Client: Ribonuclease 3 from Ferrimicrobium has a phenylalanine sitting among the charged side chains of a helical site, and I have a minibinder to set against it.

The target: MASRHDSDPEPGILALLPSGFVDHALFAQAMTHRSGTDEPLASNERLELLGDAVVELVVTDRLFHQFPGATEGRLTKLRAALVSRAVLAERASALGLGQLLIVGQADARSANALSNALEALIGAVYEVHGLDGARWFVEHLLDPLLAELTDDLILGDFKSHLHEVLAHLRRGAPSYDVSWTGPDHARVFQVRLRVEGLPVVEGVGHSRKEAEQAASREALRELAALADELAPEFGVALADEGHGFADGSGSRPTRA

The starting binder: RRRERRREIIRLLIAMAIALIDFQDEMKENRGGDDVERIRREFLFKYSALQSRLIEAQEELERD

Predicted structure:
């Protein structure tokens, strides 16, 4: 599909749907909120149930393969961020779904109703075009969001990554000493992080979590620098009992 | 063999940490620039390859 030079409006949801899908009865049903009909089975509720399962499968499958080293807990956080009610509602609103949604009253067109309608639409696409069609549709809905969330989640990964490295090194848990300065509306958090075998590292941020991540990033950098210096011997020293790479000078490490 | 597999796991974890740090730094240097998508694609390719090797190494350690 060729791009346009004109100042066209942002394409809406209809541009992402398969050709002719808007004429299908299931599209009309997906756009029918429970409040907009007296017939329970004519509303989008059953399609929403189906679409919820489909989006969970497609997103989980995508994350499982894209991030094969991420823990289950990490994948769960990524999935929740991509398919949260708020995210789906905002996406539905940005694509103009609110204008298409049939409701019994204007205030029924809530964030929840938009989120549910988007899921119902996913269910409808699945019924008509199978899993391949639904996957294509879901991926086009979420690819921009995945790119943005990947950047945010990478910033939050360092603490978990450090703990995993230290577990394989058979070291004690890192110690985070947290303090802050500044007025309540502009607090700056400072973290001093102690890891056996490393100099104390620091991190700063606008929240405790951000500062801890910054400090964890620096600890990982220090571990990487030590690994480079000791490349042939790194694994041997780390696998042996009672040896840490604390100081690197042969100082007796603390045993757990 | 178990010691060598554990060393490989540690190396892979550290390599992944470096990839994350490098990605974060490169994204900051290129904020708003034309290279953002290239940087993201290159990172995801490298990181996924390291993750796949890590999973294989962890499975080998658990088998033996």
């Amino acid at each position: 599909m060729a791009s346009r030079h004109d100042s066209d409006p942002e394409p809406g949801i209809l541009a992402l749907l398969p050709s002719g899908f808007v004429d299908h009865a299931l599209f009309a049903q997906a756009m029918t909120h429970r409040s907009g009909t007296d017939e329970p089975l004519a509303s989008n509720e059953r399609l929403e149930l189906l679409g919820d399962a489909v989006v969970e499968l497609v997103v989980t499958d995508r994350l499982f393969h894209q991030f094969p080293g991420a823990t289950e807990g990490r994948l769960t956080k990524l999935r929740a961020a991509l398919v949260s009610r708020a995210v789906l509602a905002e996406r539905a609103s940005a694509l103009g779904l609110g204008q298409l949604l049939i409701v019994g009253q204007a205030d029924a067109r809530s964030a929840n109703a938009l989120s549910n309608a988007l899921e119902a639409l996913i269910g409808a696409v699945y019924e008509v075009h199978g899993l391949d069609g639904a996957r294509w549709f879901v991926e086009h809905l979420l690819d921009p969001l995945l790119a943005e969330l990947t950047d945010d989640l990478i910033l939050g990964d360092f603490k978990s990554h450090l703990h995993e490295v230290l577990a394989h090194l058979r070291r004690g848990a890192p110690s985070y000493d947290v303090s802050w300065t500044g007025p309540d509306h502009a607090r700056v958090f400072q973290v001093r992080l102690r890891v056996e075998g490393l100099p104390v590292v620091e991190g700063v941020g606008h929240s405790r979590k951000e500062a801890e991540q910054a400090a964890s990033r620096e600890a990982l950098r220090e571990l990487a620098a030590l690994a480079d210096e000791l490349a042939p011997e790194f694994g041997v020293a780390l696998a042996d009992e009672g040896h840490g790479f604390a100081d690197g000078s042969g100082s007796r490490p603390t045993r757990a | 063999r178990r010691r060598e597999r554990r060393r490989e796991i540690i190396r892979l974890l550290i390599a992944m940490a470096i990839a994350l740090i490098d990605f974060q730094d490169e994204m900051k240097e290129n904020r708003g620039g034309d290279d953002v998508e290239r940087i993201r694609r290159e990172f995801l390719f490298k990181y996924s390859a390291l993750q796949s090797r890590l999973i294989e190494a962890q499975e080998e350690l658990e088998r033996d």

Consultant: That is target Phe158. The binder's first helix runs past it, while the second reaches toward target Pro68. Every structure and binding effect here is a computational prediction, with no experimental measurement behind it. Each round is compared with the reference, the best design so far.

Client: What does Q51M do in the second helix?

Consultant: It is predicted to weaken binding. Glutamine rests against target Phe67 and Pro68, whereas methionine meets Gly69 and Ala70, apparently a poorer fit against that loop. Gln51 stays.

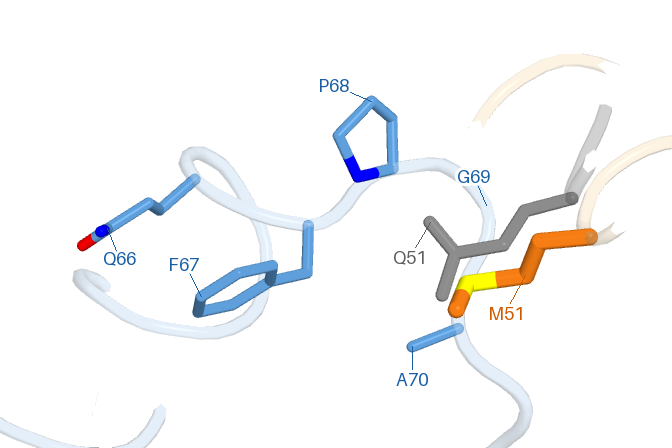
Q51M beside target Phe67 to Ala70, with the old side chain gray, the new one orange and target residues blue. Here and below, any dashes link polar atoms that lie close in one sampled model; the text goes by what most predictions agree on, which may be fewer bonds.

Client: And A17Y in the first helix?

Consultant: Predicted affinity is much lower. Alanine sits against target Leu220, probably with no room for a ring, though the variant has no reliable bound structure to confirm that.

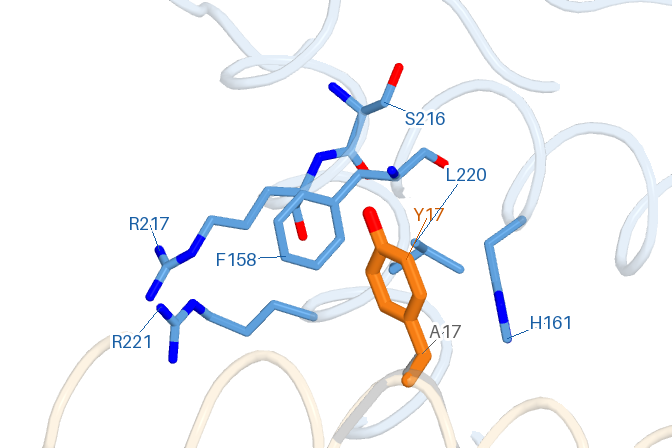
A17Y overlaid on the earlier pose, near target Phe158, His161 and Leu220.

Client: What about L20R?

Consultant: Predicted binding is improved, making this the reference. Leucine touches target Ile154 and Phe158. In a shifted pose, arginine lies along Leu155 and Phe158, forms a salt bridge with Asp152, and hydrogen-bonds to His161 and the Gly156 backbone. A long stem with a charged tip seems to suit this partly greasy, partly polar patch.

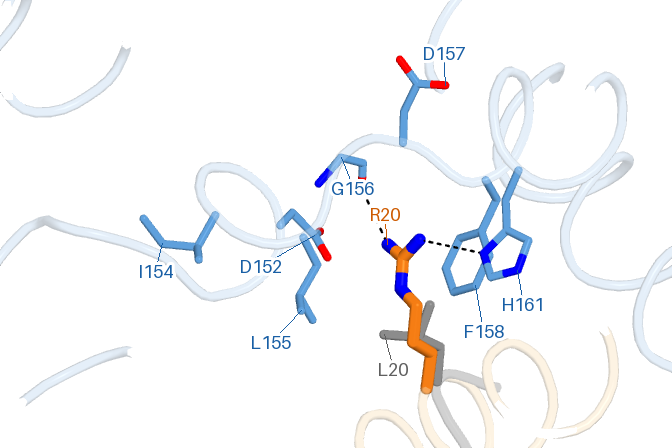
L20R among target Asp152, Leu155, Gly156, Phe158 and His161.

Client: How does R1S fare?

Consultant: Predicted binding is essentially unchanged. The pose shifts, but neither residue at the binder's tip holds a lasting contact with the target. The reference keeps Arg1.

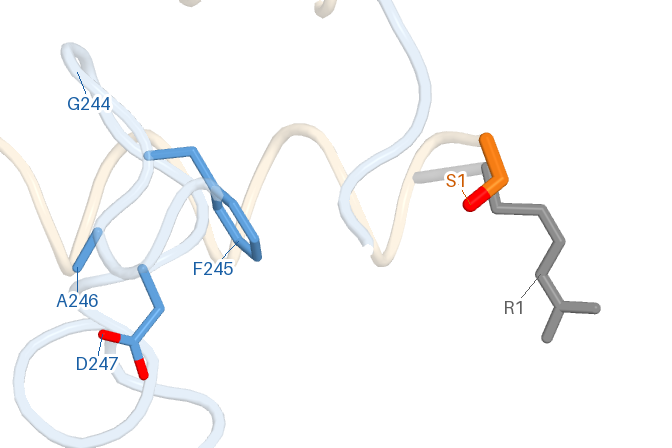
R1S with target Gly244 to Asp247.

Client: And L13N+M16E?

Consultant: The pair is predicted to weaken binding sharply. Binder Leu13 lies against target Glu164, Val165 and His168; asparagine keeps only Val165 and a backbone hydrogen bond to His161. Binder Glu16 leans on His161, which methionine only grazes. Lost hydrophobic cover is a plausible cause, but either mutation could be responsible.

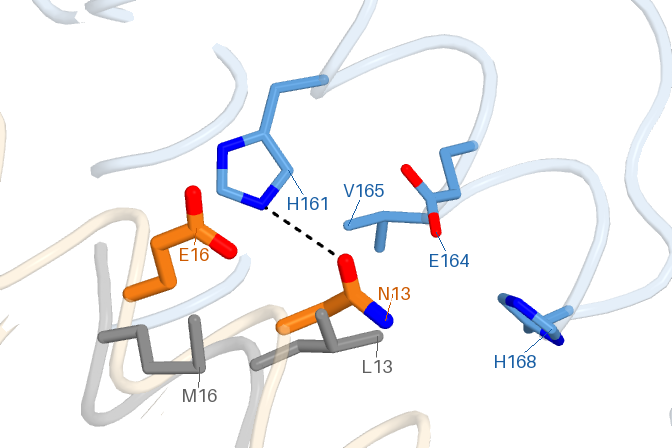
L13N+M16E with target His161, Glu164, Val165 and His168.

Client: What comes of I18Y+R40K?

Consultant: Predicted affinity is far lower. Tyrosine keeps isoleucine's contact with target Ala224, hydrogen-bonds to its backbone and reaches Arg252 and Pro253. Lysine, however, loses arginine's salt bridge to target Asp151, and the pose moves. The cost could lie in the bulkier ring, the missing bridge or both.

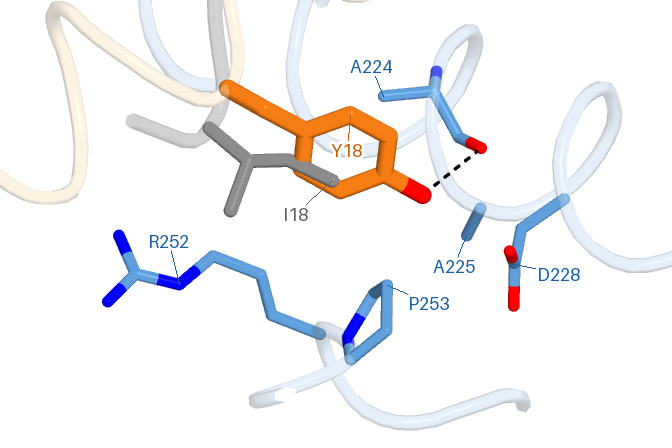
I18Y near target Ala224, Arg252 and Pro253.

Client: And L13A+R40Q?

Consultant: This is predicted to diminish binding greatly, with no dependable placement on the target. Alanine presumably cannot cover target Val165 and His168 as leucine does, and neutral glutamine cannot form the Asp151 salt bridge. Their separate effects are unknown.

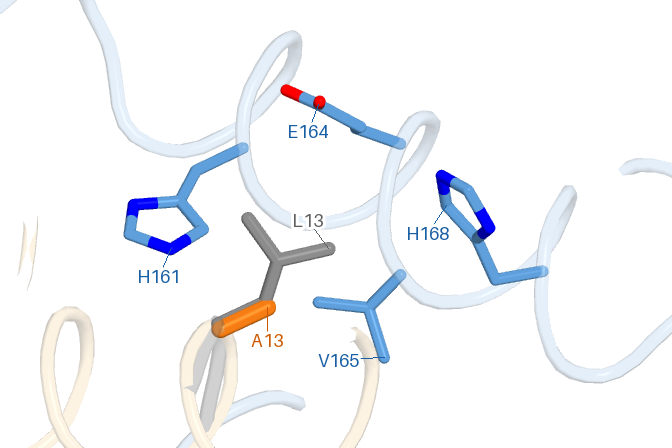
L13A overlaid on the earlier pose, by target Glu164, Val165 and His168.

Client: What happens with R20L+Q58K?

Consultant: Predicted binding is reduced. Leucine returns to target Ile154 and Phe158, giving up arginine's polar bonds. Binder Lys58 gains a salt bridge to target Glu164, which glutamine only brushes. Given the L20R round, the reversal probably explains the loss, and Arg20 stays.

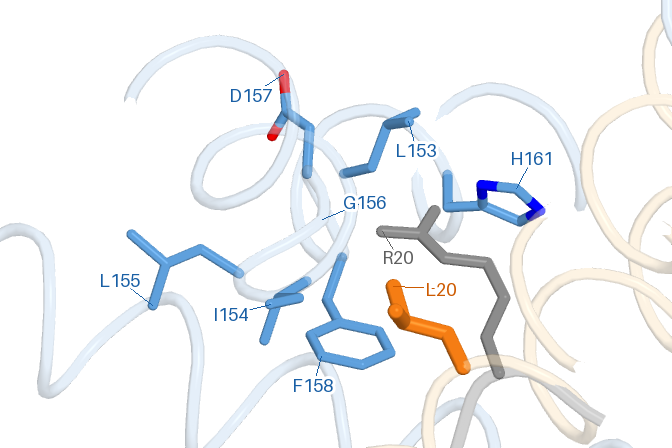
R20L with target Ile154, Phe158 and His161.

Client: How about R3M+A17L?

Consultant: Predicted affinity is much lower, and the bound arrangement is uncertain. Binder Arg3 has no stable target contact to lose, while Ala17 is tucked against target His161 and Leu220. As with tyrosine, crowding there is the likelier explanation.

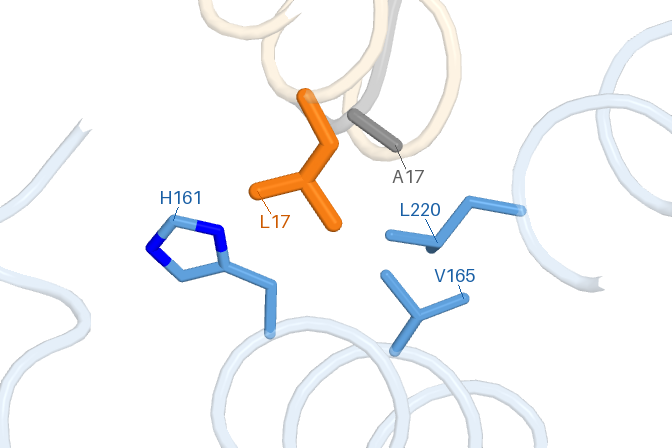
A17L beside target His161, Val165 and Leu220.

Client: What does I21V do?

Consultant: It is predicted to weaken binding severely. Isoleucine nestles among target Phe158, Arg217 and Arg221. Valine is just one carbon smaller, suggesting that this space needs filling closely, although no trustworthy pose shows what changes.

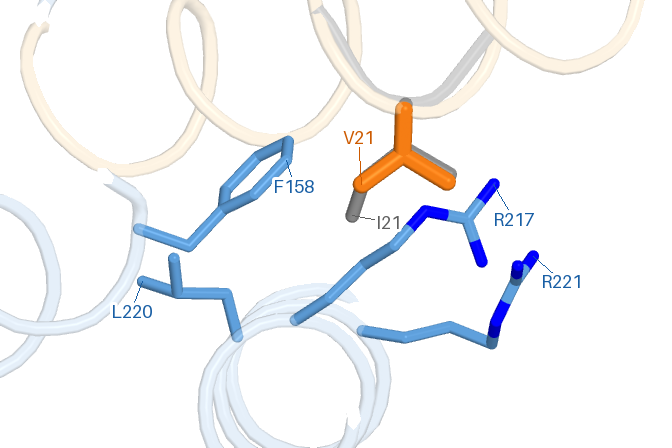
I21V overlaid on the earlier pose, among target Phe158, Arg217 and Arg221.

Client: And R6F?

Consultant: Predicted binding is greatly reduced. Arginine rests on target His168, close to the similarly charged Arg170, and phenylalanine only skims both. Removing that repulsion might be expected to help, so the contacts hardly explain so large a drop.

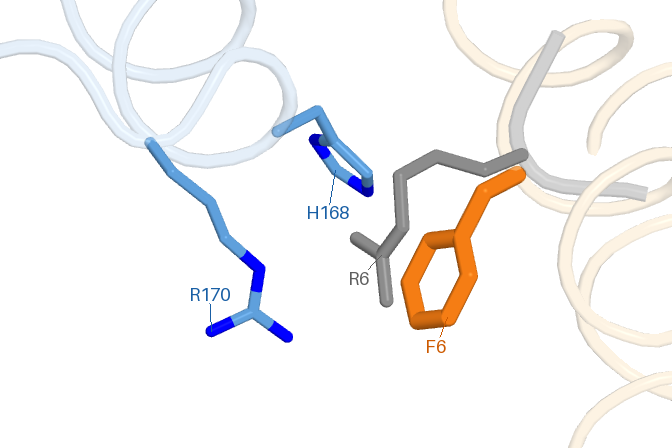
R6F with target His168 and Arg170.

Client: What about R1N+A17E+R20Q?

Consultant: Together they are predicted to diminish binding steeply, leaving no credible pose. Glutamate puts bulk and charge beside target Leu220, and glutamine removes the charge that pairs with target Asp152. Either seems likelier to matter than the mutation at the tip. The reference still carries only L20R.

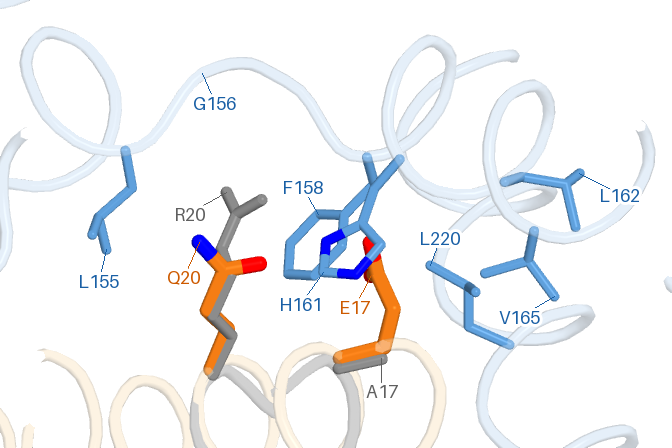
A17E+R20Q overlaid on the earlier pose, near target Phe158, His161 and Leu220.

Client: How does R20K+F23Y turn out?

Consultant: Predicted affinity is higher, and both mutations enter the reference. Lysine bridges to target Asp157 instead of Asp152, keeps a hydrogen bond to His161, and lies along Ile154, Leu155 and Phe158. Tyrosine retains phenylalanine's contact with target Asp151, adding a hydrogen bond there and packing against Leu155. As the pose shifts, binder Gln58 also hydrogen-bonds to target Glu164. Neither mutation can be credited alone.

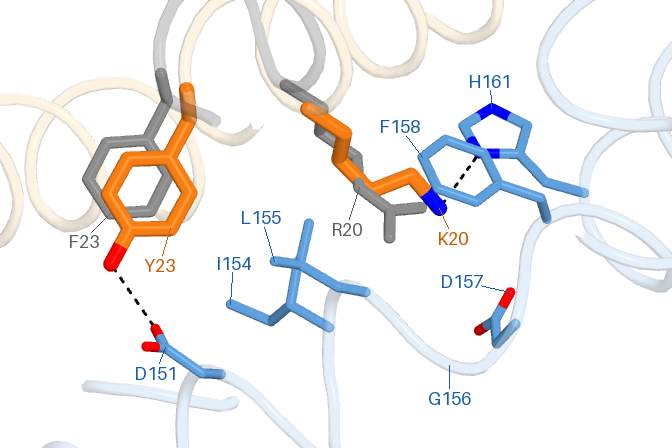
R20K+F23Y with target Asp151, Leu155, Asp157, Phe158 and His161.

Client: And E37R in the second helix?

Consultant: Predicted affinity is about the same. Glutamate has no steady partner on the target, while arginine pairs with Asp143. Exposed salt bridges often gain little because water competes for the charges, which may apply here. The reference keeps Glu37.

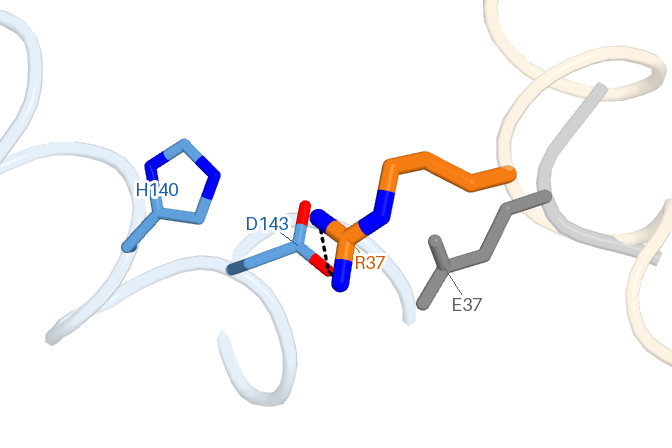
E37R beside target His140 and Asp143.

Client: What about E37R+L44E+S52M?

Consultant: The trio is predicted to strengthen binding and joins the reference. Binder Arg37 engages target His140 and Asp143. Where leucine simply touches target Thr150, binder Glu44 hydrogen-bonds to it, meets Gln66 and forms a salt bridge with Arg62. Methionine settles on target Pro68, which serine scarcely reaches. The pose shifts too: binder Arg40 pairs with target Asp143, and binder Tyr23 loses its hydrogen bond. Since E37R alone changes little, the gain probably needs at least one of the other two.

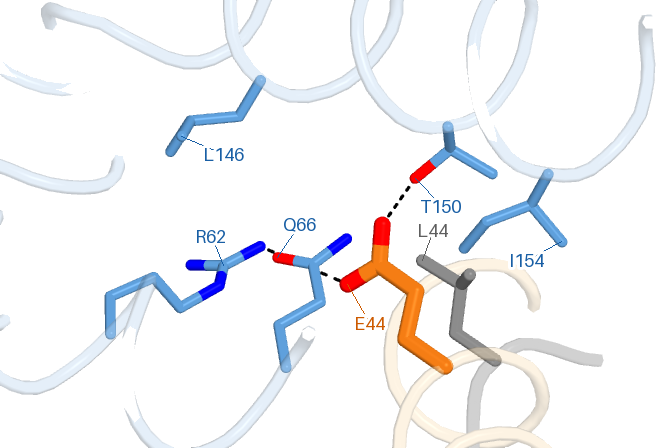
L44E with target Arg62, Gln66 and Thr150.

Client: Which design is best overall?

Consultant: That one, carrying L20K+F23Y+E37R+L44E+S52M relative to the start. Its predicted affinity is far higher than the starting binder's, and its interface is modelled with confidence.

Its sequence: RRRERRREIIRLLIAMAIAKIDYQDEMKENRGGDDVRRIRREFEFKYSALQMRLIEAQEELERD

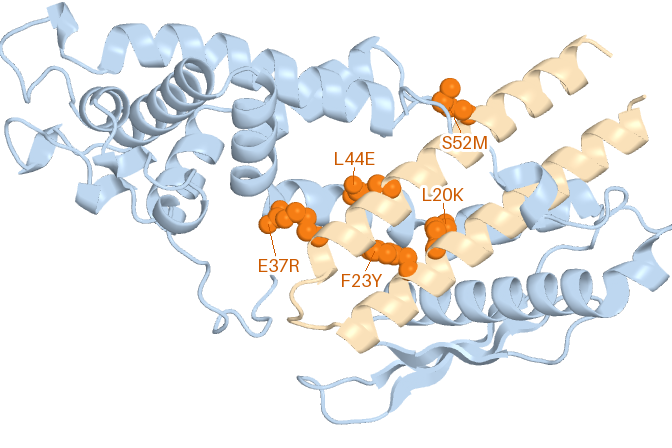
The final complex, with the target pale blue, the binder pale orange and side chains changed from the start as orange spheres.

Client: So what does this target want from a binder?

Consultant: The predictions favor a closely fitted hydrophobic face on the first helix: Leu13 against target Val165, a small Ala17 against Leu220, Ile18 against Ala224, and Ile21 against Phe158. At binder position 20 they prefer a long, positive side chain that can lie along target Phe158 and reach an aspartate, with Tyr23 alongside in the best design.

On the second helix, they favor Arg37, Glu44 and Met52 as a set, facing target Asp143, Arg62 and Pro68 respectively. Keep binder Arg6 and Gln51. Avoid enlarging Ala17 or shortening Ile21, and be wary of replacing Leu13, Ile18 or Arg40, though that evidence comes only from paired mutations. An extra salt bridge alone does not guarantee higher predicted affinity.